Nanobody changes against a KaiB domain-containing protein

The target was a KaiB domain-containing protein from Rhodospirillales: MLGRGRHRSLSPYGHIKLALFVDGGLLSTFVLKQVDDLKEEFDIQDDQLTTYNVRDDIEVAMEYNIIACPTLVRLDVRPPRFLIGELRNRAMVLAFLNINAADGKQG

The binder began as this nanobody: QVQLQESGGGLVQPGGSLRLSCAASGSISNFDVMGWYRQTPGNQRELVATINRAGIAVYADSLKGRFTISRENAENTVYLQMNSLKPEDTAIYYCKYVDIGPDPGQYDYWGQGTQVTVSS

Let's start with the site, numbering each chain sequentially rather than by an antibody scheme. It centered on a target helix carrying acidic E59 and E63 among I58, V60, M62 and Y64, and extended to nearby strands and loops. On the binder, Y37 hydrogen-bonded to E59, K96 formed a salt bridge with it, and N52 hydrogen-bonded to E63. Mostly hydrophobic side chains packed around these bonds, while binder D103, in CDR3, paired with target K17.

All structures were modeled, so every effect on binding is a prediction, not a measurement. In each round, a script changed the running best, and the result was compared with it.

Round 1. We began in CDR2, with T to E at position 50, and predicted binding was greatly reduced. Binder T50 had rested against target M62, whereas the variant could not be placed reliably. A likely reason is that glutamate brought a negative charge against a methionine, on a helix that was already acidic.

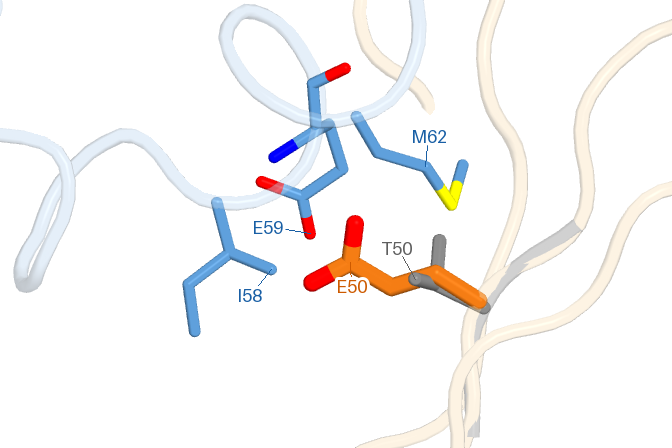
T to E at position 50, overlaid on the earlier pose, with the old side chain gray, the new one orange, and target I58, E59 and M62 blue. Only one of the repeated predictions is pictured each time, with dashes for its possible hydrogen bonds; the text goes by what most predictions agree on, which may be fewer bonds.

Round 2. With V to L at position 58, also in CDR2, predicted binding was improved. Both side chains packed against target M62, so the partner stayed the same. Leucine is one carbon larger and may have fitted the flexible methionine more closely. This design became the running best.

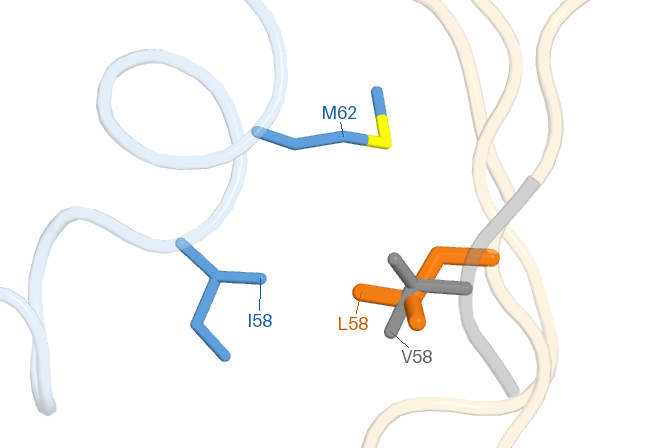
V to L at binder position 58, beside target I58 and M62.

Round 3. Three changes came together: D to N at position 32, L to V at position 58, and Q to A at position 106. The calculation strongly disfavored them. Binder L58 had contacted target M62 and binder Q106 had contacted target V60, while D32 had no regular partner. No dependable complex emerged. Undoing the leucine probably cost something, but the three effects could not be separated.

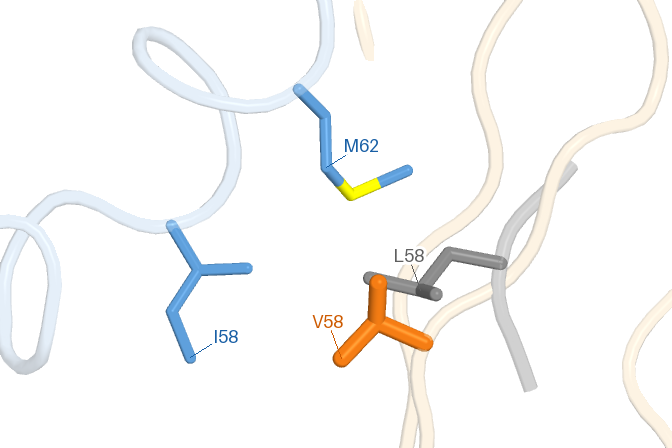
L to V at binder position 58, with target I58 and M62.

Round 4. Next came L to Y at position 58, which was predicted to be very damaging. Leucine had lain against target M62, and with tyrosine the binder's placement became uncertain. Perhaps the large, rigid ring was hard to accommodate where leucine had fitted in this design.

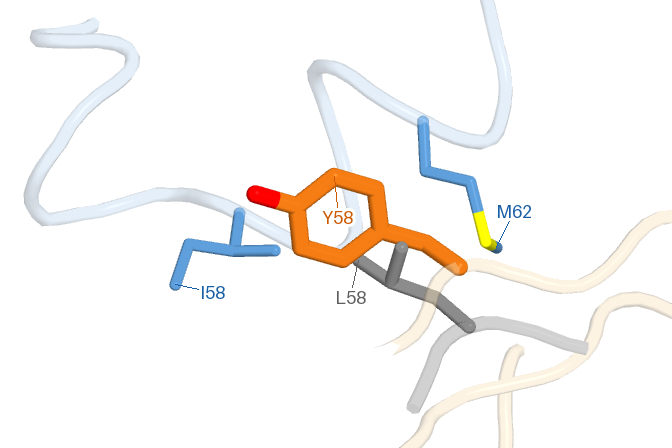
L to Y at binder position 58, near target I58 and M62.

Round 5. Changing N to G at position 52 sharply reduced predicted binding. The asparagine had hydrogen-bonded to target E63, and the glycine variant found no convincing fit. Glycine has no side chain to donate that bond and also loosens the backbone, so either effect could have unsettled CDR2.

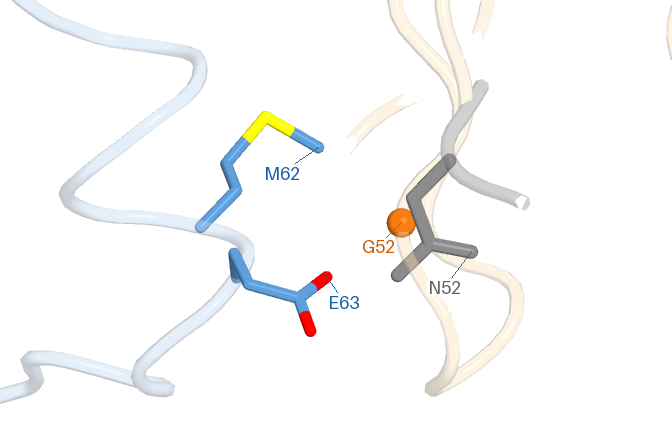
N to G at binder position 52, with target M62 and E63.

Round 6. This round combined F to I at position 31, D to G at position 103, and G to R at position 105. The calculation favored the set. Binder I31 kept the phenylalanine's contact with target E63 but not with Y64. Binder D103 had by now only grazed target K17, as G103 did, and binder R105 lightly brushed target T50 and Y52. Elsewhere, binder Q106 gained a backbone hydrogen bond to target Y52, while binder L58 eased away from target M62. The new bond, or a more positive charge near an acidic site, may have helped. All three changes were carried forward.

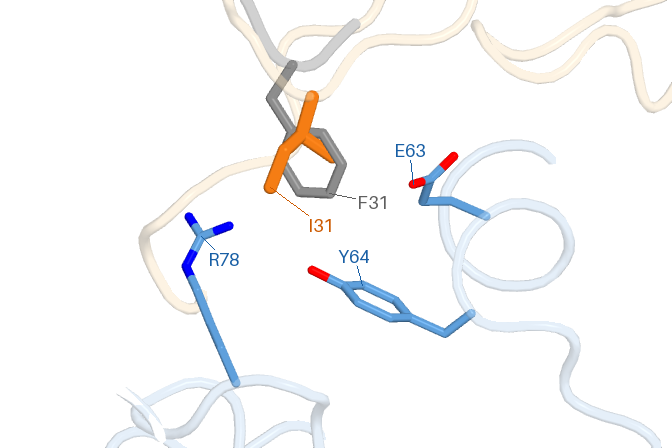
F to I at position 31, with target E63, Y64 and R78.

Round 7. After P to G at position 104, predicted binding was essentially unchanged. Proline had made backbone hydrogen bonds to target T50 and Y52, and glycine kept only the latter. Apparently neither the ring nor that bond to T50 was indispensable. The running best retained proline.

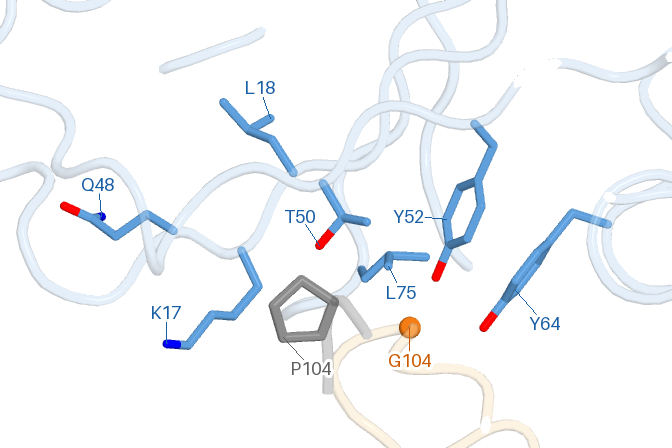
P to G at position 104, with target residues including Q48, T50 and Y52.

Round 8. Back in CDR2, T to I at position 50 was paired with N to S at position 52. The pair was far inferior by the score. The original residues had supplied packing against target M62 and a hydrogen bond to target E63, and the variant had no trustworthy placement. Serine may have been too short to reach E63, which would echo round 5, though it was not tested alone.

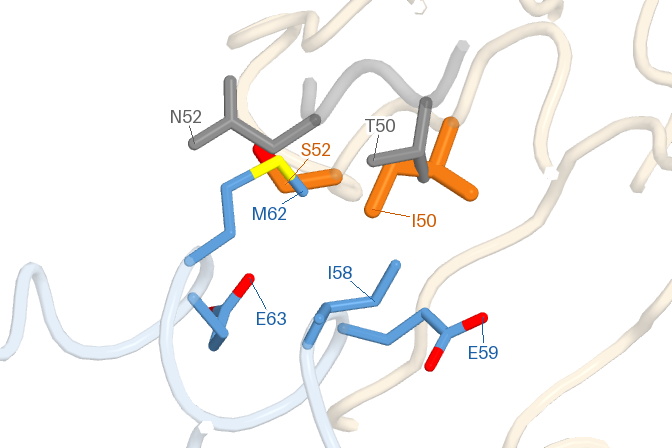
T to I at position 50 and N to S at position 52, facing target I58, E59, M62 and E63.

Round 9. Here we had I to K at position 51, K to E at position 96, and V to I at position 98. Together they were predicted to be severely damaging. Binder K96 and V98 had both pressed against target E59, while binder I51 had only skimmed target M62. The new complex was too uncertain to read. Turning the lysine's salt bridge into a meeting of two acids is the likeliest explanation, although the other changes may have contributed.

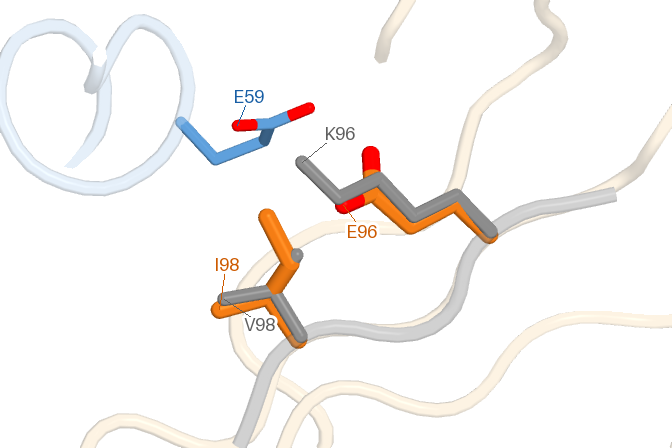
V to I at position 98 and K to E at position 96, overlaid on the earlier pose by target E59.

Round 10. The changes D to R at position 32 and I to T at position 56 were heavily disfavored by the calculation. Binder D32 had made only glancing contact with target E63, as had binder I56 with target M62, yet the variant could not be positioned with confidence. Such faint contacts did not explain so large a loss.

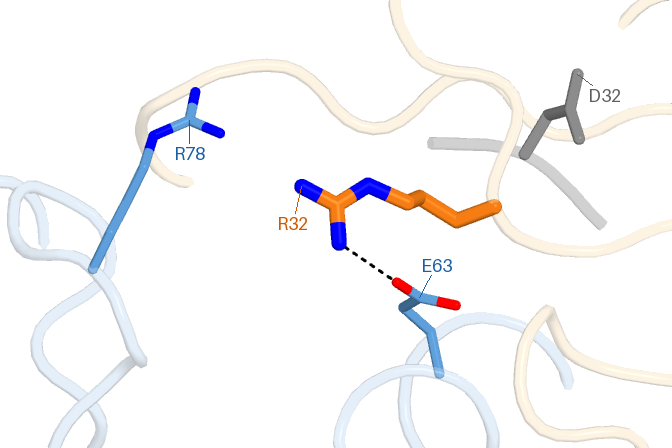
D to R at position 32, with target E63 and R78.

Round 11. Taken together, T to I at position 50, P to Y at position 102, and P to D at position 104 were predicted to be tolerated, scoring about level. Binder I50 reached target I58 and E59 as well as M62, and binder Y102 lay against target L75 and R78. However, binder positions 104 and 106 both lost their backbone bonds to target Y52. Added packing may have offset lost bonding. None of the changes was kept.

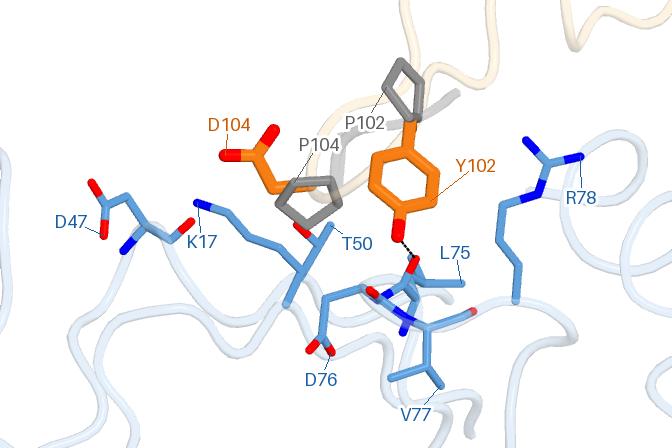
P to D at position 104 and P to Y at position 102, with target residues including T50, L75 and R78.

Round 12. Predicted binding was reduced when L to Y at position 58 came with P to T at position 104. Unlike in round 4, the tyrosine found a place, against target I58. Binder T104, though, merely brushed target Y52 and lacked both of the proline's backbone bonds. That looser hold on the target's strand may have outweighed the tyrosine's contact.

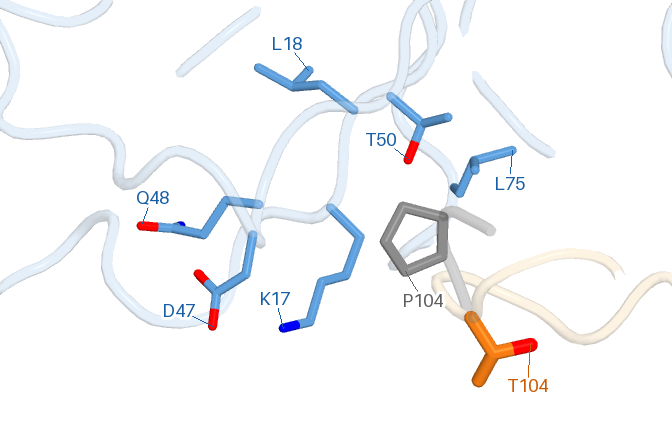
P to T at position 104, with target residues including K17, Q48 and T50.

Round 13. A single change, Q to L at position 106, left predicted binding about the same. Leucine packed against target Y52 and V60 as glutamine had, but the backbone bond to Y52 disappeared. A more hydrophobic contact possibly made up the difference. Glutamine stayed in the running best.

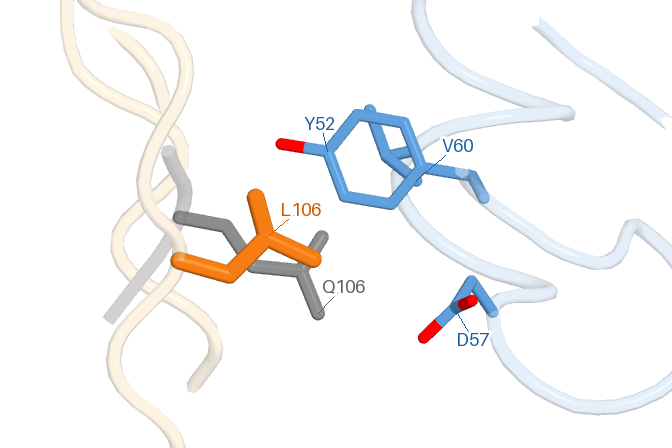
Q to L at position 106, beside target Y52, D57 and V60.

Round 14. This variant carried L to M at position 58, V to G at position 98, and P to Q at position 102. It was markedly inferior by the score, and its arrangement on the target was unresolved. Of the three original residues, only binder V98 had packed firmly, against target E59. Removing its side chain may have opened a gap beside the salt bridge, but that change was not isolated.

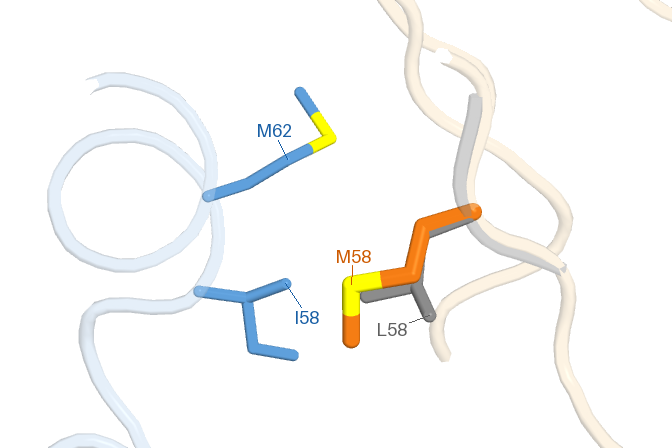
L to M at binder position 58, overlaid on the earlier pose near target I58 and M62.

Round 15. With P to L at position 104, predicted binding was reduced. Leucine added packing against target Y64 and L75 and kept its backbone bond to target Y52. Its bond to target T50 was lost, however, along with the one from binder Q106 to Y52. The bulkier side chain may have drawn the loop out of line with the strand.

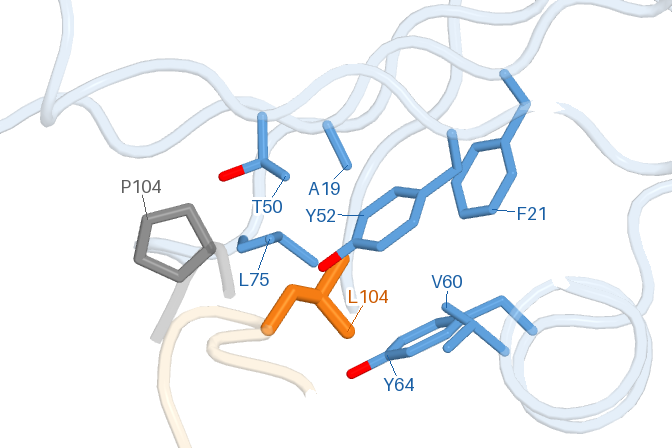
P to L at position 104, with target residues including T50, Y52, Y64 and L75.

Round 16. Then P to T at position 102 was joined by Q to A at position 106, a pair predicted to be highly advantageous. Binder T102 only grazed target K17, L75 and R78. Binder A106 gave up target V60 but kept both its packing and its backbone bond with target Y52, and binder P104 newly settled against target Q48 and L49. The loop may have seated more closely, although neither change could be credited alone. Both entered the running best.

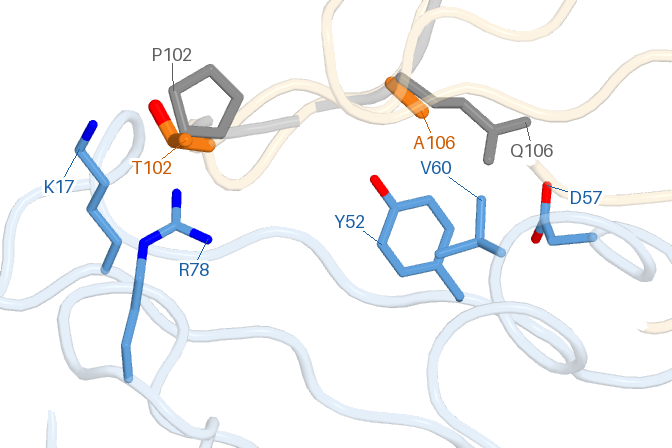
Q to A at position 106 and P to T at position 102, with target residues including K17, Y52, V60 and R78.

Round 17. Within CDR3, V to A at position 98, I to Y at position 100, and G to L at position 103 were strongly disfavored by the calculation. Binder V98 had contacted target E59, binder I100 had nestled among target V60, E63 and Y64, and G103 had hardly touched the target. No reliable complex was obtained. Lost packing at 98, crowding at 100 and reduced flexibility at 103 were all plausible causes.

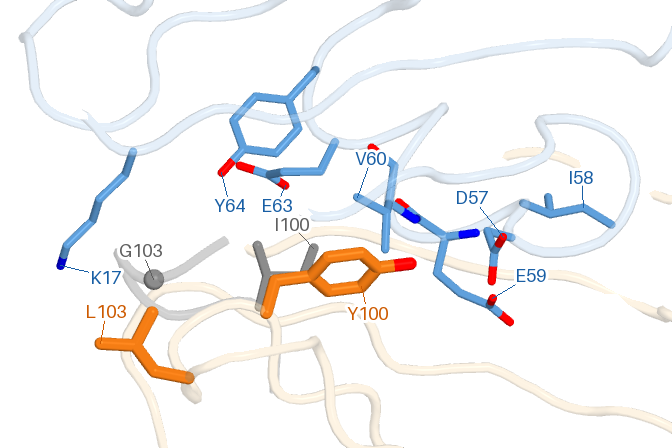
I to Y at position 100 and G to L at position 103, overlaid on the earlier pose with target residues including K17, V60, E63 and Y64.

The best design overall came from round 16: QVQLQESGGGLVQPGGSLRLSCAASGSISNIDVMGWYRQTPGNQRELVATINRAGIALYADSLKGRFTISRENAENTVYLQMNSLKPEDTAIYYCKYVDIGTGPRAYDYWGQGTQVTVSS

It differed from the start by I31, L58, T102, G103, R105 and A106. Its predicted binding was greatly improved, and its interface was modeled with confidence.

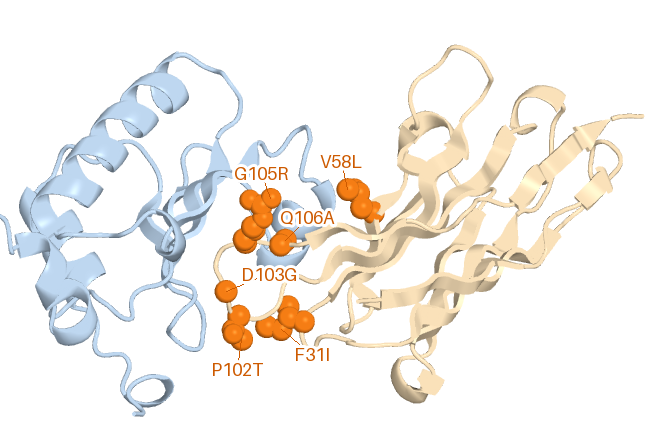
The final complex, with the target pale blue, the binder pale orange, and side chains that differ from the start as orange spheres.

So what did this target want? At its helix, the predictions favored polar partners for the two acids: binder Y37 and positively charged K96 for target E59, and the amide of binder N52 for target E63. Around them, they favored keeping aliphatic packing from binder I31, V33, L47, V98 and I100, and an uncharged residue at binder position 50 against target M62. At binder position 58, leucine was preferred to valine or tyrosine.

At the target's strand, the predictions favored backbone hydrogen bonds from binder positions 104 to 106 to target T50 and Y52, with proline or glycine at 104 and, in the best combination, a small alanine at 106 alongside T102. They argued against glutamate at binder position 50, glycine at 52 and leucine at 104. Less directly, since those changes came in groups, they also argued against reversing the charge at 96, shrinking 98 or enlarging 100. Extra side-chain packing brought no predicted gain when it came at the expense of the backbone bonds.